# Side-chain choices in a minibinder against Stress-induced protein

The target was Stress-induced protein.

Target sequence: MSDFDQLVKEQMQLMDQLLNVQGELDLCLETEKQLLQDEKKAEWTKLHDQIKEKREELQKVQTLFTKQTEEVINSYKQMEKSSTVM

Starting binder: SELEEVEELIEEAIALVEAAIAIIESPDYDEKEQLLLALEIAAEAYKIFTKATKIMQKNNLEETKRVSKLIRQFLKQLKRFFEKYLKKKKKNQ

Modelled complex:
């Protein structure tokens, strides 16, 4: 049986990863808006490729997060069953 | 729309995590019952958030600026909750 606390710690590491990638994507999107306003097409094209890469990274981390979510929930259910059995 | 549903689900998940944090921070509860109740609420928030991300994946939705903000809010609060949960569990052990 997996230790629920260990699964929570692993999930927190994935949360940190999601927050980092999300923050980087937000910065890229804000910069993209400024480059379009300034008509800096070459810089926009490079940034657009970076945004695509960050979206792909985000999707991979979100998939891992969702998979780990099932393990955390299942571990919680097992802990709840042990508590109700006197 | 699917995007509006995603926003509403994430907003609901945030509210639940904040409620779980408020429970875990309350001085008036029995610590064991308090931790279990807060964890049950956080697990529900987690399921609702996962539902929102699955809607985005199923429909190939890209994150808007608003959805990205909501996701960051949820993750920050969920991390805060688990940090407090682990600290209280160690203290009670």
């Amino acid at each position: 049986m997996s230790d629920f606390d260990q699964l929570v710690k692993e999930q927190m590491q994935l949360m940190d990863q999601l927050l980092n990638v999300q923050g980087e994507l937000d910065l890229c999107l804000e910069t993209e808006k400024q480059l379009l306003q300034d008509e800096k097409k070459a810089e926009w094209t490079k940034l657009h490729d970076q945004i695509k890469e960050k979206r792909e990274e985000l999707q991979k981390v979100q998939t891992l997060f969702t998979k780990q979510t099932e393990e955390v929930i299942n571990s919680y259910k097992q802990m709840e069953k042990s508590s109700t059995v006197m | 729309s699917e995007l509006e549903e995603v926003e509403e689900l994430i907003e609901e998940a945030i509210a639940l995590v904040e409620a779980a944090i408020a429970i875990i921070e309350s001085p008036d509860y029995d610590e064991k019952e308090q931790l279990l109740l807060a964890l049950e609420i956080a697990a529900e928030a987690y399921k609702i958030f996962t539902k929102a991300t699955k809607i985005m994946q199923k429909n190939n939705l890209e994150e808007t600026k608003r959805v990205s903000k909501l996701i960051r809010q949820f993750l920050k609060q969920l991390k805060r909750f688990f940090e407090k949960y682990l600290k209280k569990k160690k203290k009670n052990q």

All structures and binding effects described here were predicted computationally, so experiments might tell a different story.

## The edges of the interface

The first mutant was Glu62Pro/Ile71Arg/Lys89Gln, and the modelled interface improved. In the binder's loop, Pro62 gave up the contact Glu62 had made with target Arg55. On helix 3, Arg71 only grazed target Gln22, while Gln89 stayed against target Asp5 without the lysine's salt bridge. The binder also shifted, bringing its Leu35 onto target Val8 and moving its Leu39 from target Phe4 and Tyr76 to Gln11 and Thr69. That new seating may explain the gain, though no single mutation could be credited. This became the working design.

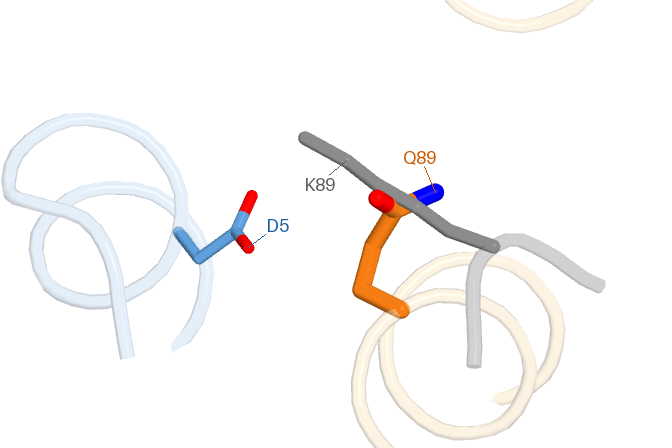
Lys89Gln beside target Asp5, with the old side chain in gray, the new one in orange and the target in blue. Dashes in these pictures mark polar contacts in a single prediction; the text counts only contacts that most of the models share.

Ala43Gly/Lys90Arg had an essentially neutral predicted effect and was not kept. Ala43, on binder helix 2, had rested against target Thr69, whereas glycine only brushed Thr66 and Thr69. Binder position 90 made no lasting contact either way. The alanine's methyl group apparently contributed little.

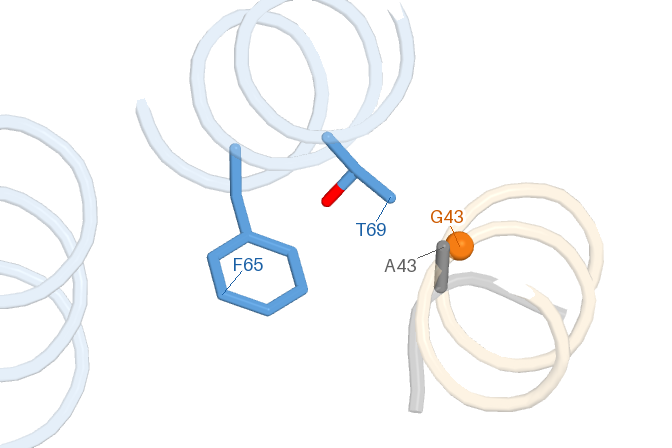
Ala43Gly with target Phe65 and Thr69.

## Helices 2 and 3 around target Gln11

With Leu39Ile/Phe82His, the modelled interface deteriorated. Binder Ile39 still reached target Gln11 and Thr69 but lost Val72. Binder His82 kept the phenylalanine's contacts with target Val8, Met12 and Met15 and formed a hydrogen bond to Gln11. A more polar ring may have suited that greasy patch poorly, but the altered branching at binder position 39 could also have been responsible.

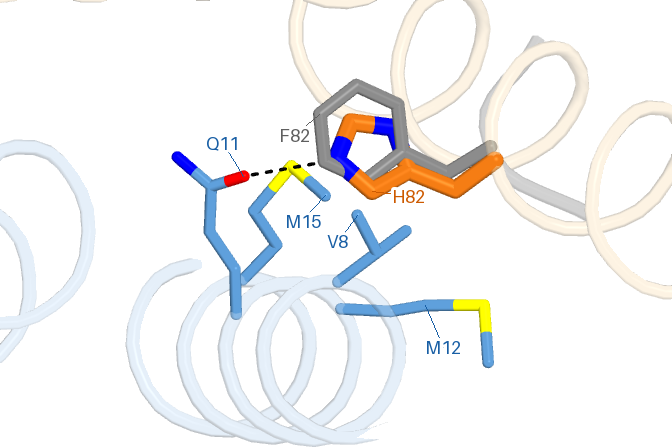
Phe82His among target Val8, Gln11, Met12 and Met15.

The predicted effect of Leu36Gly/Leu39Ile/Ser68Ala was negative. Binder Leu36 had covered target Phe4, Ile73 and Tyr76, which glycine could hardly reach, and Ala68 lacked the hydroxyl for serine's hydrogen bond to target Asp26. This time Ile39 retained the leucine's partners, which pointed toward the other mutations without settling the matter.

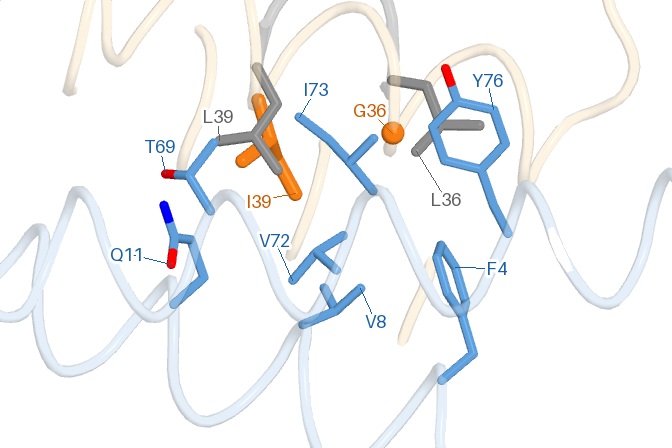
Leu39Ile and Leu36Gly with target Phe4, Gln11, Thr69, Val72, Ile73 and Tyr76.

## Helix 3 along the target's aspartates

Ser68Lys/Gln89Tyr made the modelled interface deteriorate sharply, and the binder could no longer be placed reliably. In the working design, Ser68 had hydrogen-bonded to target Asp26 and Gln89 had lain against target Asp5. Both replacements were bulkier, so crowding was possible, but there were no trustworthy new contacts to check.

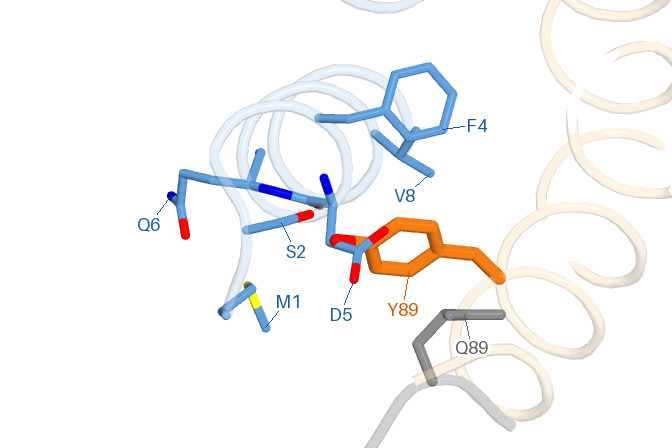
Gln89Tyr, overlaid on the earlier design's pose, near target Met1, Phe4, Asp5 and Val8.

For Lys79Glu/Leu86Arg, the predicted effect was strongly negative, again with no dependable binding arrangement. Binder Lys79 had formed a salt bridge with target Asp16, so glutamate would have set like charges together. Binder Leu86 had nestled among target Asp5, Val8, Lys9 and Met12, where arginine would have brought a charge into a partly nonpolar site. Either could have been costly.

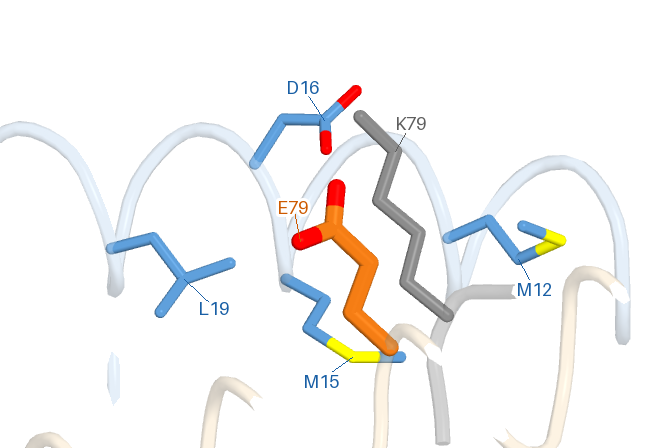
Lys79Glu with target Met12, Met15, Asp16 and Leu19.

Leu86Ile on its own left the modelled interface about the same. Isoleucine held on to target Asp5, Val8 and Lys9 but not Met12, while binder Lys79 picked up target Met15. The site seemed to tolerate another hydrophobic residue of the same size. The working design kept leucine.

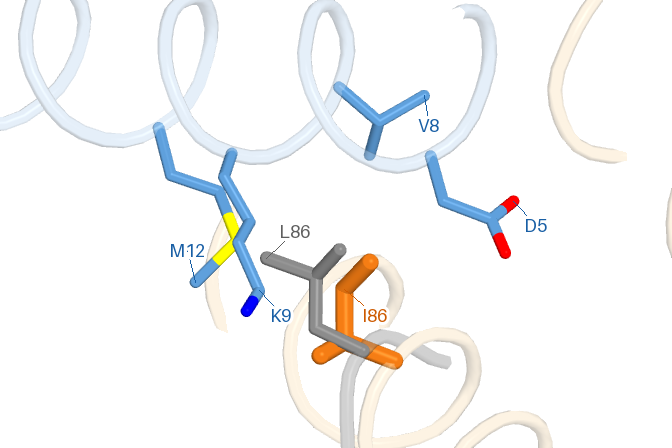
Leu86Ile with target Asp5, Val8, Lys9 and Met12.

## The central face of helix 2

Leu35Asn/Leu36Phe/Tyr46Trp brought a large deterioration in the modelled interface. The binder moved, and its Asn35 lost the leucine's contact with target Val8. Phe36 kept target Tyr76 but exchanged Phe4 and Ile73 for Lys77, while Trp46 kept target Gln62 but traded Leu18 for Phe65. Binder Leu39 also came off target Gln11 and Thr69. The larger rings, the polar asparagine or both may have unseated the helix.

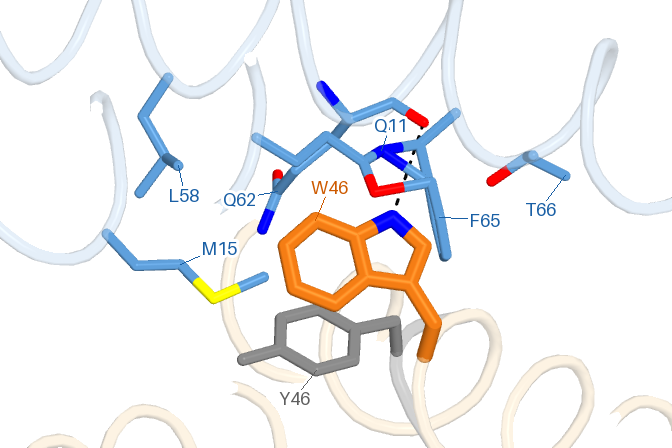
Tyr46Trp near target Leu58, Gln62, Phe65 and Thr66, with the old binder superimposed on the new pose.

Leu35Thr/Leu39Tyr/Leu86Met had a strongly negative predicted effect. In a shifted pose, binder Tyr39 lay against target Phe4 and Tyr76, away from the leucine's site among Gln11, Thr69 and Val72. Binder Thr35 had no regular partner, and Met86 only skimmed target Val8. Tyrosine may have been too large for the original site, though the accompanying mutations clouded that reading.

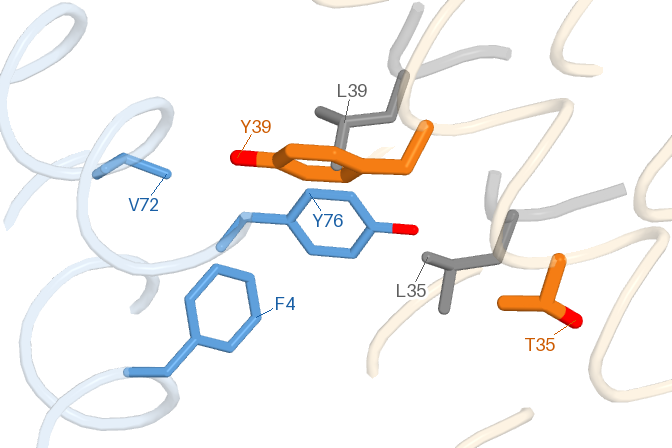
Leu39Tyr and Leu35Thr with target Phe4, Val72 and Tyr76, the old binder being overlaid on the new pose.

Leu39Phe was then tried alone, and the modelled interface deteriorated severely. Where leucine had fitted against target Gln11, Thr69 and Val72, phenylalanine left the whole complex without a reliable arrangement. Since both side chains are hydrophobic, the likely problem was the size and rigid shape of the ring.

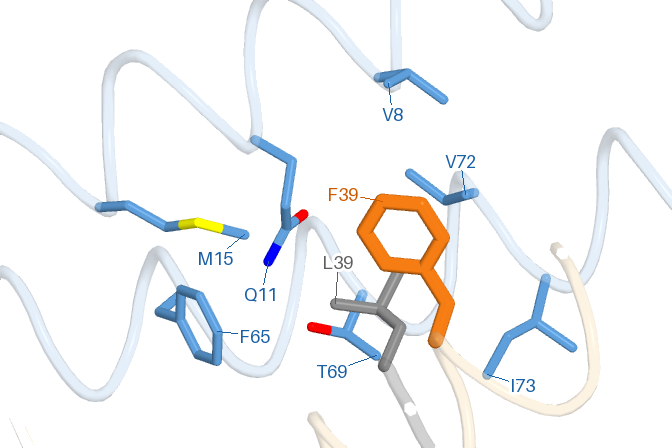
Leu39Phe, placed on the earlier design's pose, among target Gln11, Met15, Phe65, Thr69 and Val72.

The predicted effect was negative for Ala43Thr/Gln89Leu. Leu89 remained against target Asp5, but Thr43 met target Ile73 instead of Thr69. The binder shifted, its Leu35 leaving target Val8 and its Leu39 returning from target Gln11 to Phe4 and Tyr76. This resembled the starting pose, supporting the idea that the first mutant had gained from its seating.

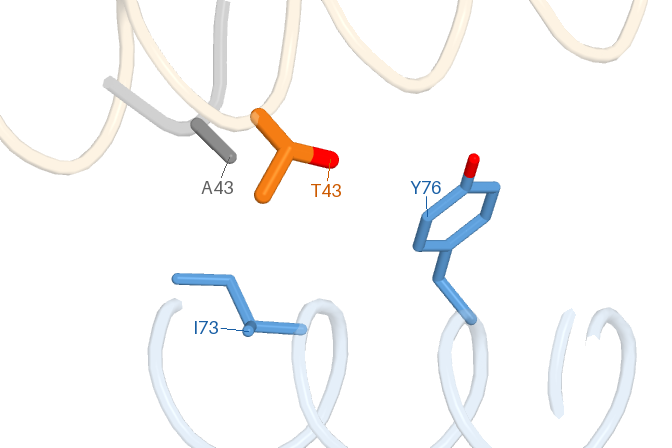
Ala43Thr with target Ile73 and Tyr76, with the old binder aligned to the new pose.

Glu40Val/Thr53Ile improved the modelled interface and became the working design. Binder position 40 touched target Ile73 before and after, but valine offered that nonpolar residue a better chemical match than glutamate. Binder position 53 had no consistent target contact in either form. Elsewhere, binder Leu36 gained target Val72 and binder Tyr46 formed a hydrogen bond to target Gln22. Val40 was the more obvious explanation, but an indirect contribution from Ile53 could not be excluded.

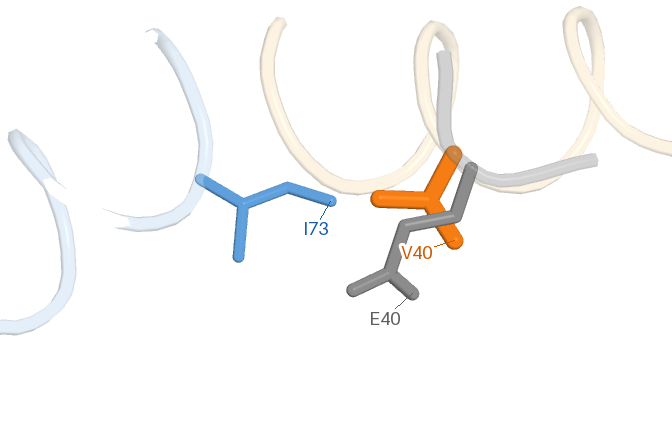
Glu40Val beside target Ile73.

## Around target Phe4 and Val8

With Leu35Lys/Lys65Arg/Tyr85Ile, the predicted effect was strongly negative, and no credible placement emerged. Binder Leu35 had covered target Phe4 and Val8, an unpromising surface for a charge. Ile85 could not reproduce the tyrosine's hydrogen bond to target Asp5. Arg65 at least preserved the charge that had paired with target Glu30, although the individual effects remained unresolved.

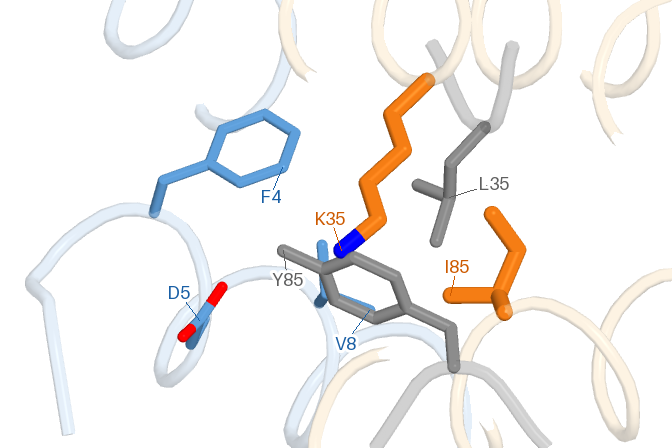
Tyr85Ile and Leu35Lys, superimposed on the earlier design's pose, with target Phe4, Asp5 and Val8.

The single mutation Leu35Trp caused the modelled interface to deteriorate greatly. Tryptophan lost the contacts with target Phe4 and Val8 and found no stable substitute. As at binder position 39, a large ring seemed unable to fit where leucine had.

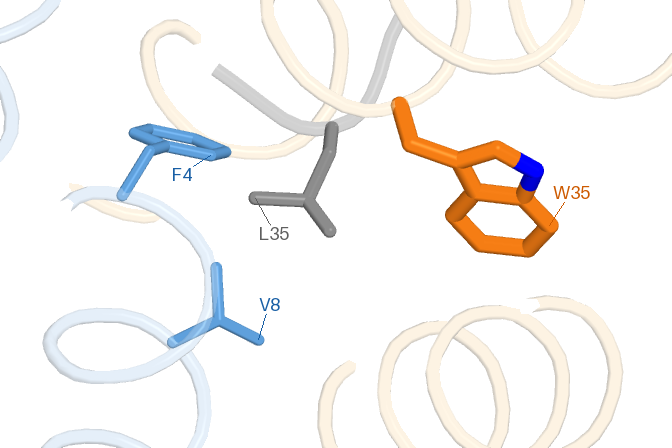
Leu35Trp with target Phe4 and Val8.

Lys32Glu/Glu33Lys/Val40Glu gave a negative predicted effect. Binder Lys32 had lain along target Phe4 and Met79 and formed a salt bridge with Asp5, whereas Glu32 merely grazed target Ser83. Lys33 lost a faint contact with target Tyr76, and the restored Glu40 sat near the like charge of target Glu80. Poorer charge pairing was a plausible cause, especially as binder Lys65 also lost its salt bridge to target Glu30.

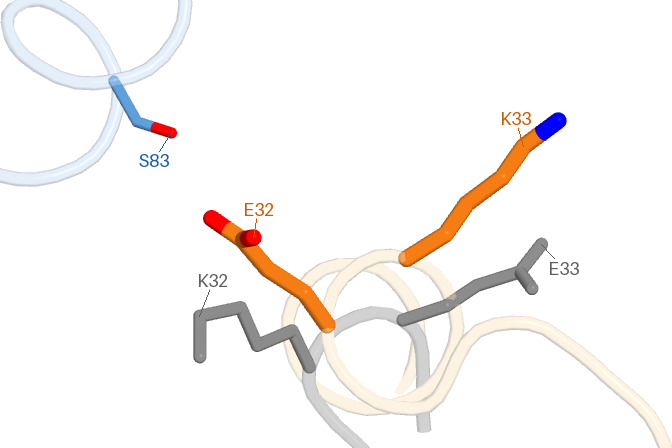
Lys32Glu and Glu33Lys with target Ser83, with the old binder overlaid on the new pose.

## The methionine patch and the helix away from it

Under Leu39Met/Lys76Ile/Phe82Glu, the modelled interface deteriorated. Met39 kept target Gln11 and Val72 but lost Thr69, while Ile76 touched target Leu19 just as lysine had. Glu82 retained target Val8 and Met12 but no longer reached Gln11 or Met15. Replacing an aromatic ring with a charge beside those methionines probably contributed.

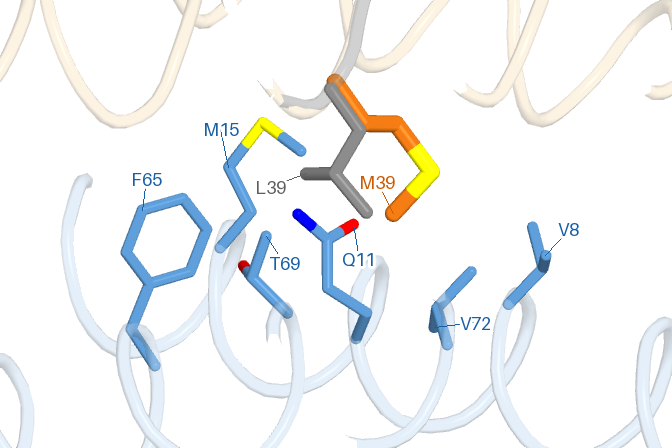
Leu39Met among target Val8, Gln11, Met15, Phe65, Thr69 and Val72.

Ala19Glu was roughly neutral in its predicted effect and was not carried forward. The position lay on binder helix 1, and neither residue engaged the target. Small contact gains at binder Tyr46 and Tyr85 brought no clear benefit.

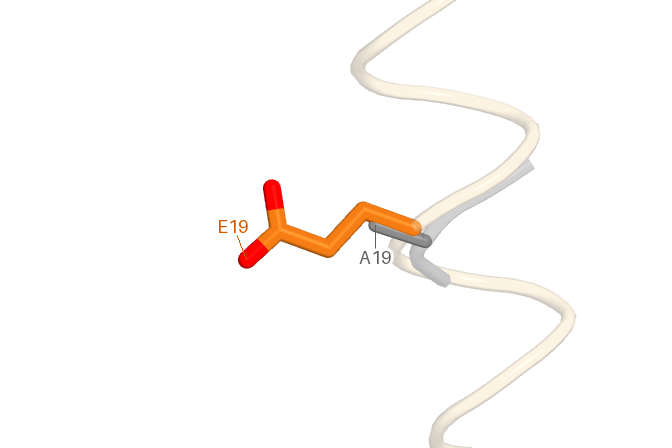
Ala19Glu, with no target residue near enough to be drawn.

## Helix 2 opposite target Tyr76

Leu36Arg had a negative predicted effect. Leucine had spanned target Val72, Ile73 and Tyr76, and arginine kept only Tyr76. Its long, charged side chain presumably made a poor partner for the aliphatic part of that patch.

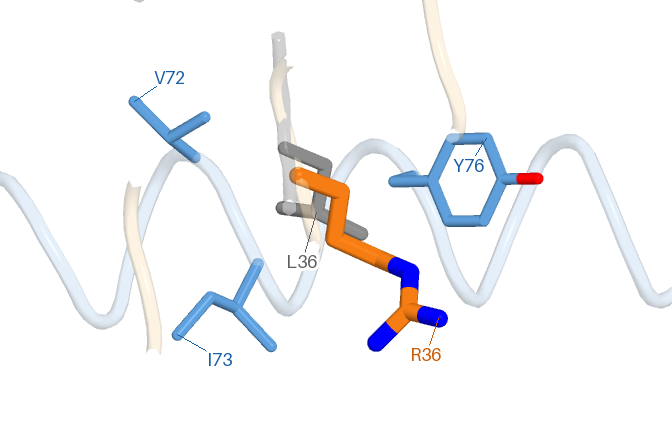
Leu36Arg with target Val72, Ile73 and Tyr76.

With Leu36Val, the modelled interface improved, and the mutation was kept. Valine also gave up target Val72 and Ile73, but it engaged Phe4 alongside Tyr76. Binder Glu33 settled against target Tyr76, and binder Tyr85 regained target Phe4. A compact hydrophobic side chain may have let its neighbours approach these rings more closely. That reading was consistent with arginine's result and with the poorer combination mutants carrying glycine or phenylalanine here.

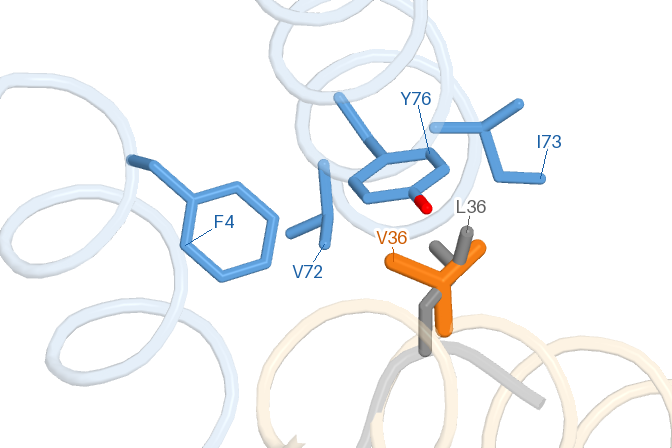
Leu36Val with target Phe4, Val72, Ile73 and Tyr76.

## The whole interface

The best design overall carried Leu36Val/Glu40Val/Thr53Ile/Glu62Pro/Ile71Arg/Lys89Gln. Its interface was modelled with confidence and was greatly improved over the start.

Final binder: SELEEVEELIEEAIALVEAAIAIIESPDYDEKEQLVLALVIAAEAYKIFTKAIKIMQKNNLPETKRVSKLRRQFLKQLKRFFEKYLKKQKKNQ

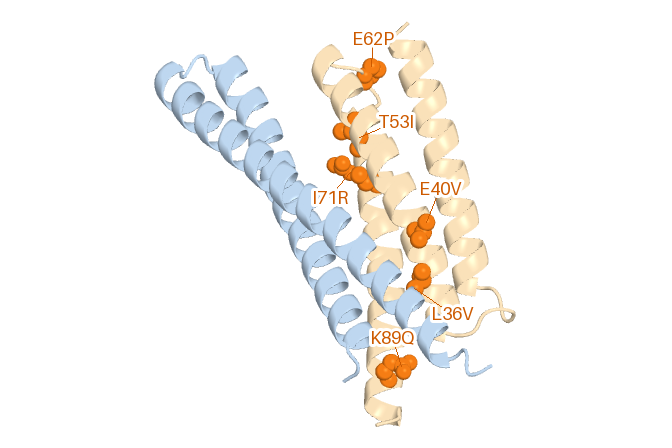
The final complex, with the target in pale blue, the binder in pale orange and the side chains that differ from the start as orange spheres.

On binder helix 2, the predictions favored modestly sized aliphatic residues: Leu35 against target Val8, Val36 against target Phe4 and Tyr76, Leu39 among target Gln11, Thr69 and Val72, and Val40 against target Ile73. Single mutations supported the choices at 35, 36 and 39, while the case for Val40 rested on combinations. Further along, binder Tyr46 supplied hydrogen bonds to target Gln22 and Gln62.

On binder helix 3, the favored design laid Leu75, Leu78, Phe82 and Leu86 along the target's nonpolar strip of Val8, Met12, Met15, Leu18 and Leu19, and isoleucine was tolerated at binder position 86. Beside that strip, binder Lys65, Arg72 and Lys79 paired with target Glu30, Asp26 and Asp16 respectively, and binder Tyr85 hydrogen-bonded to target Asp5, although none of these polar contacts was tested alone.

The predictions argued most clearly against large aromatic rings at binder positions 35 and 39 and against arginine at 36. More tentatively, they disfavored polar or charged replacements in the binder's hydrophobic face and acidic residues at its positions 32, 40 and 79, close to the target's own acidic groups.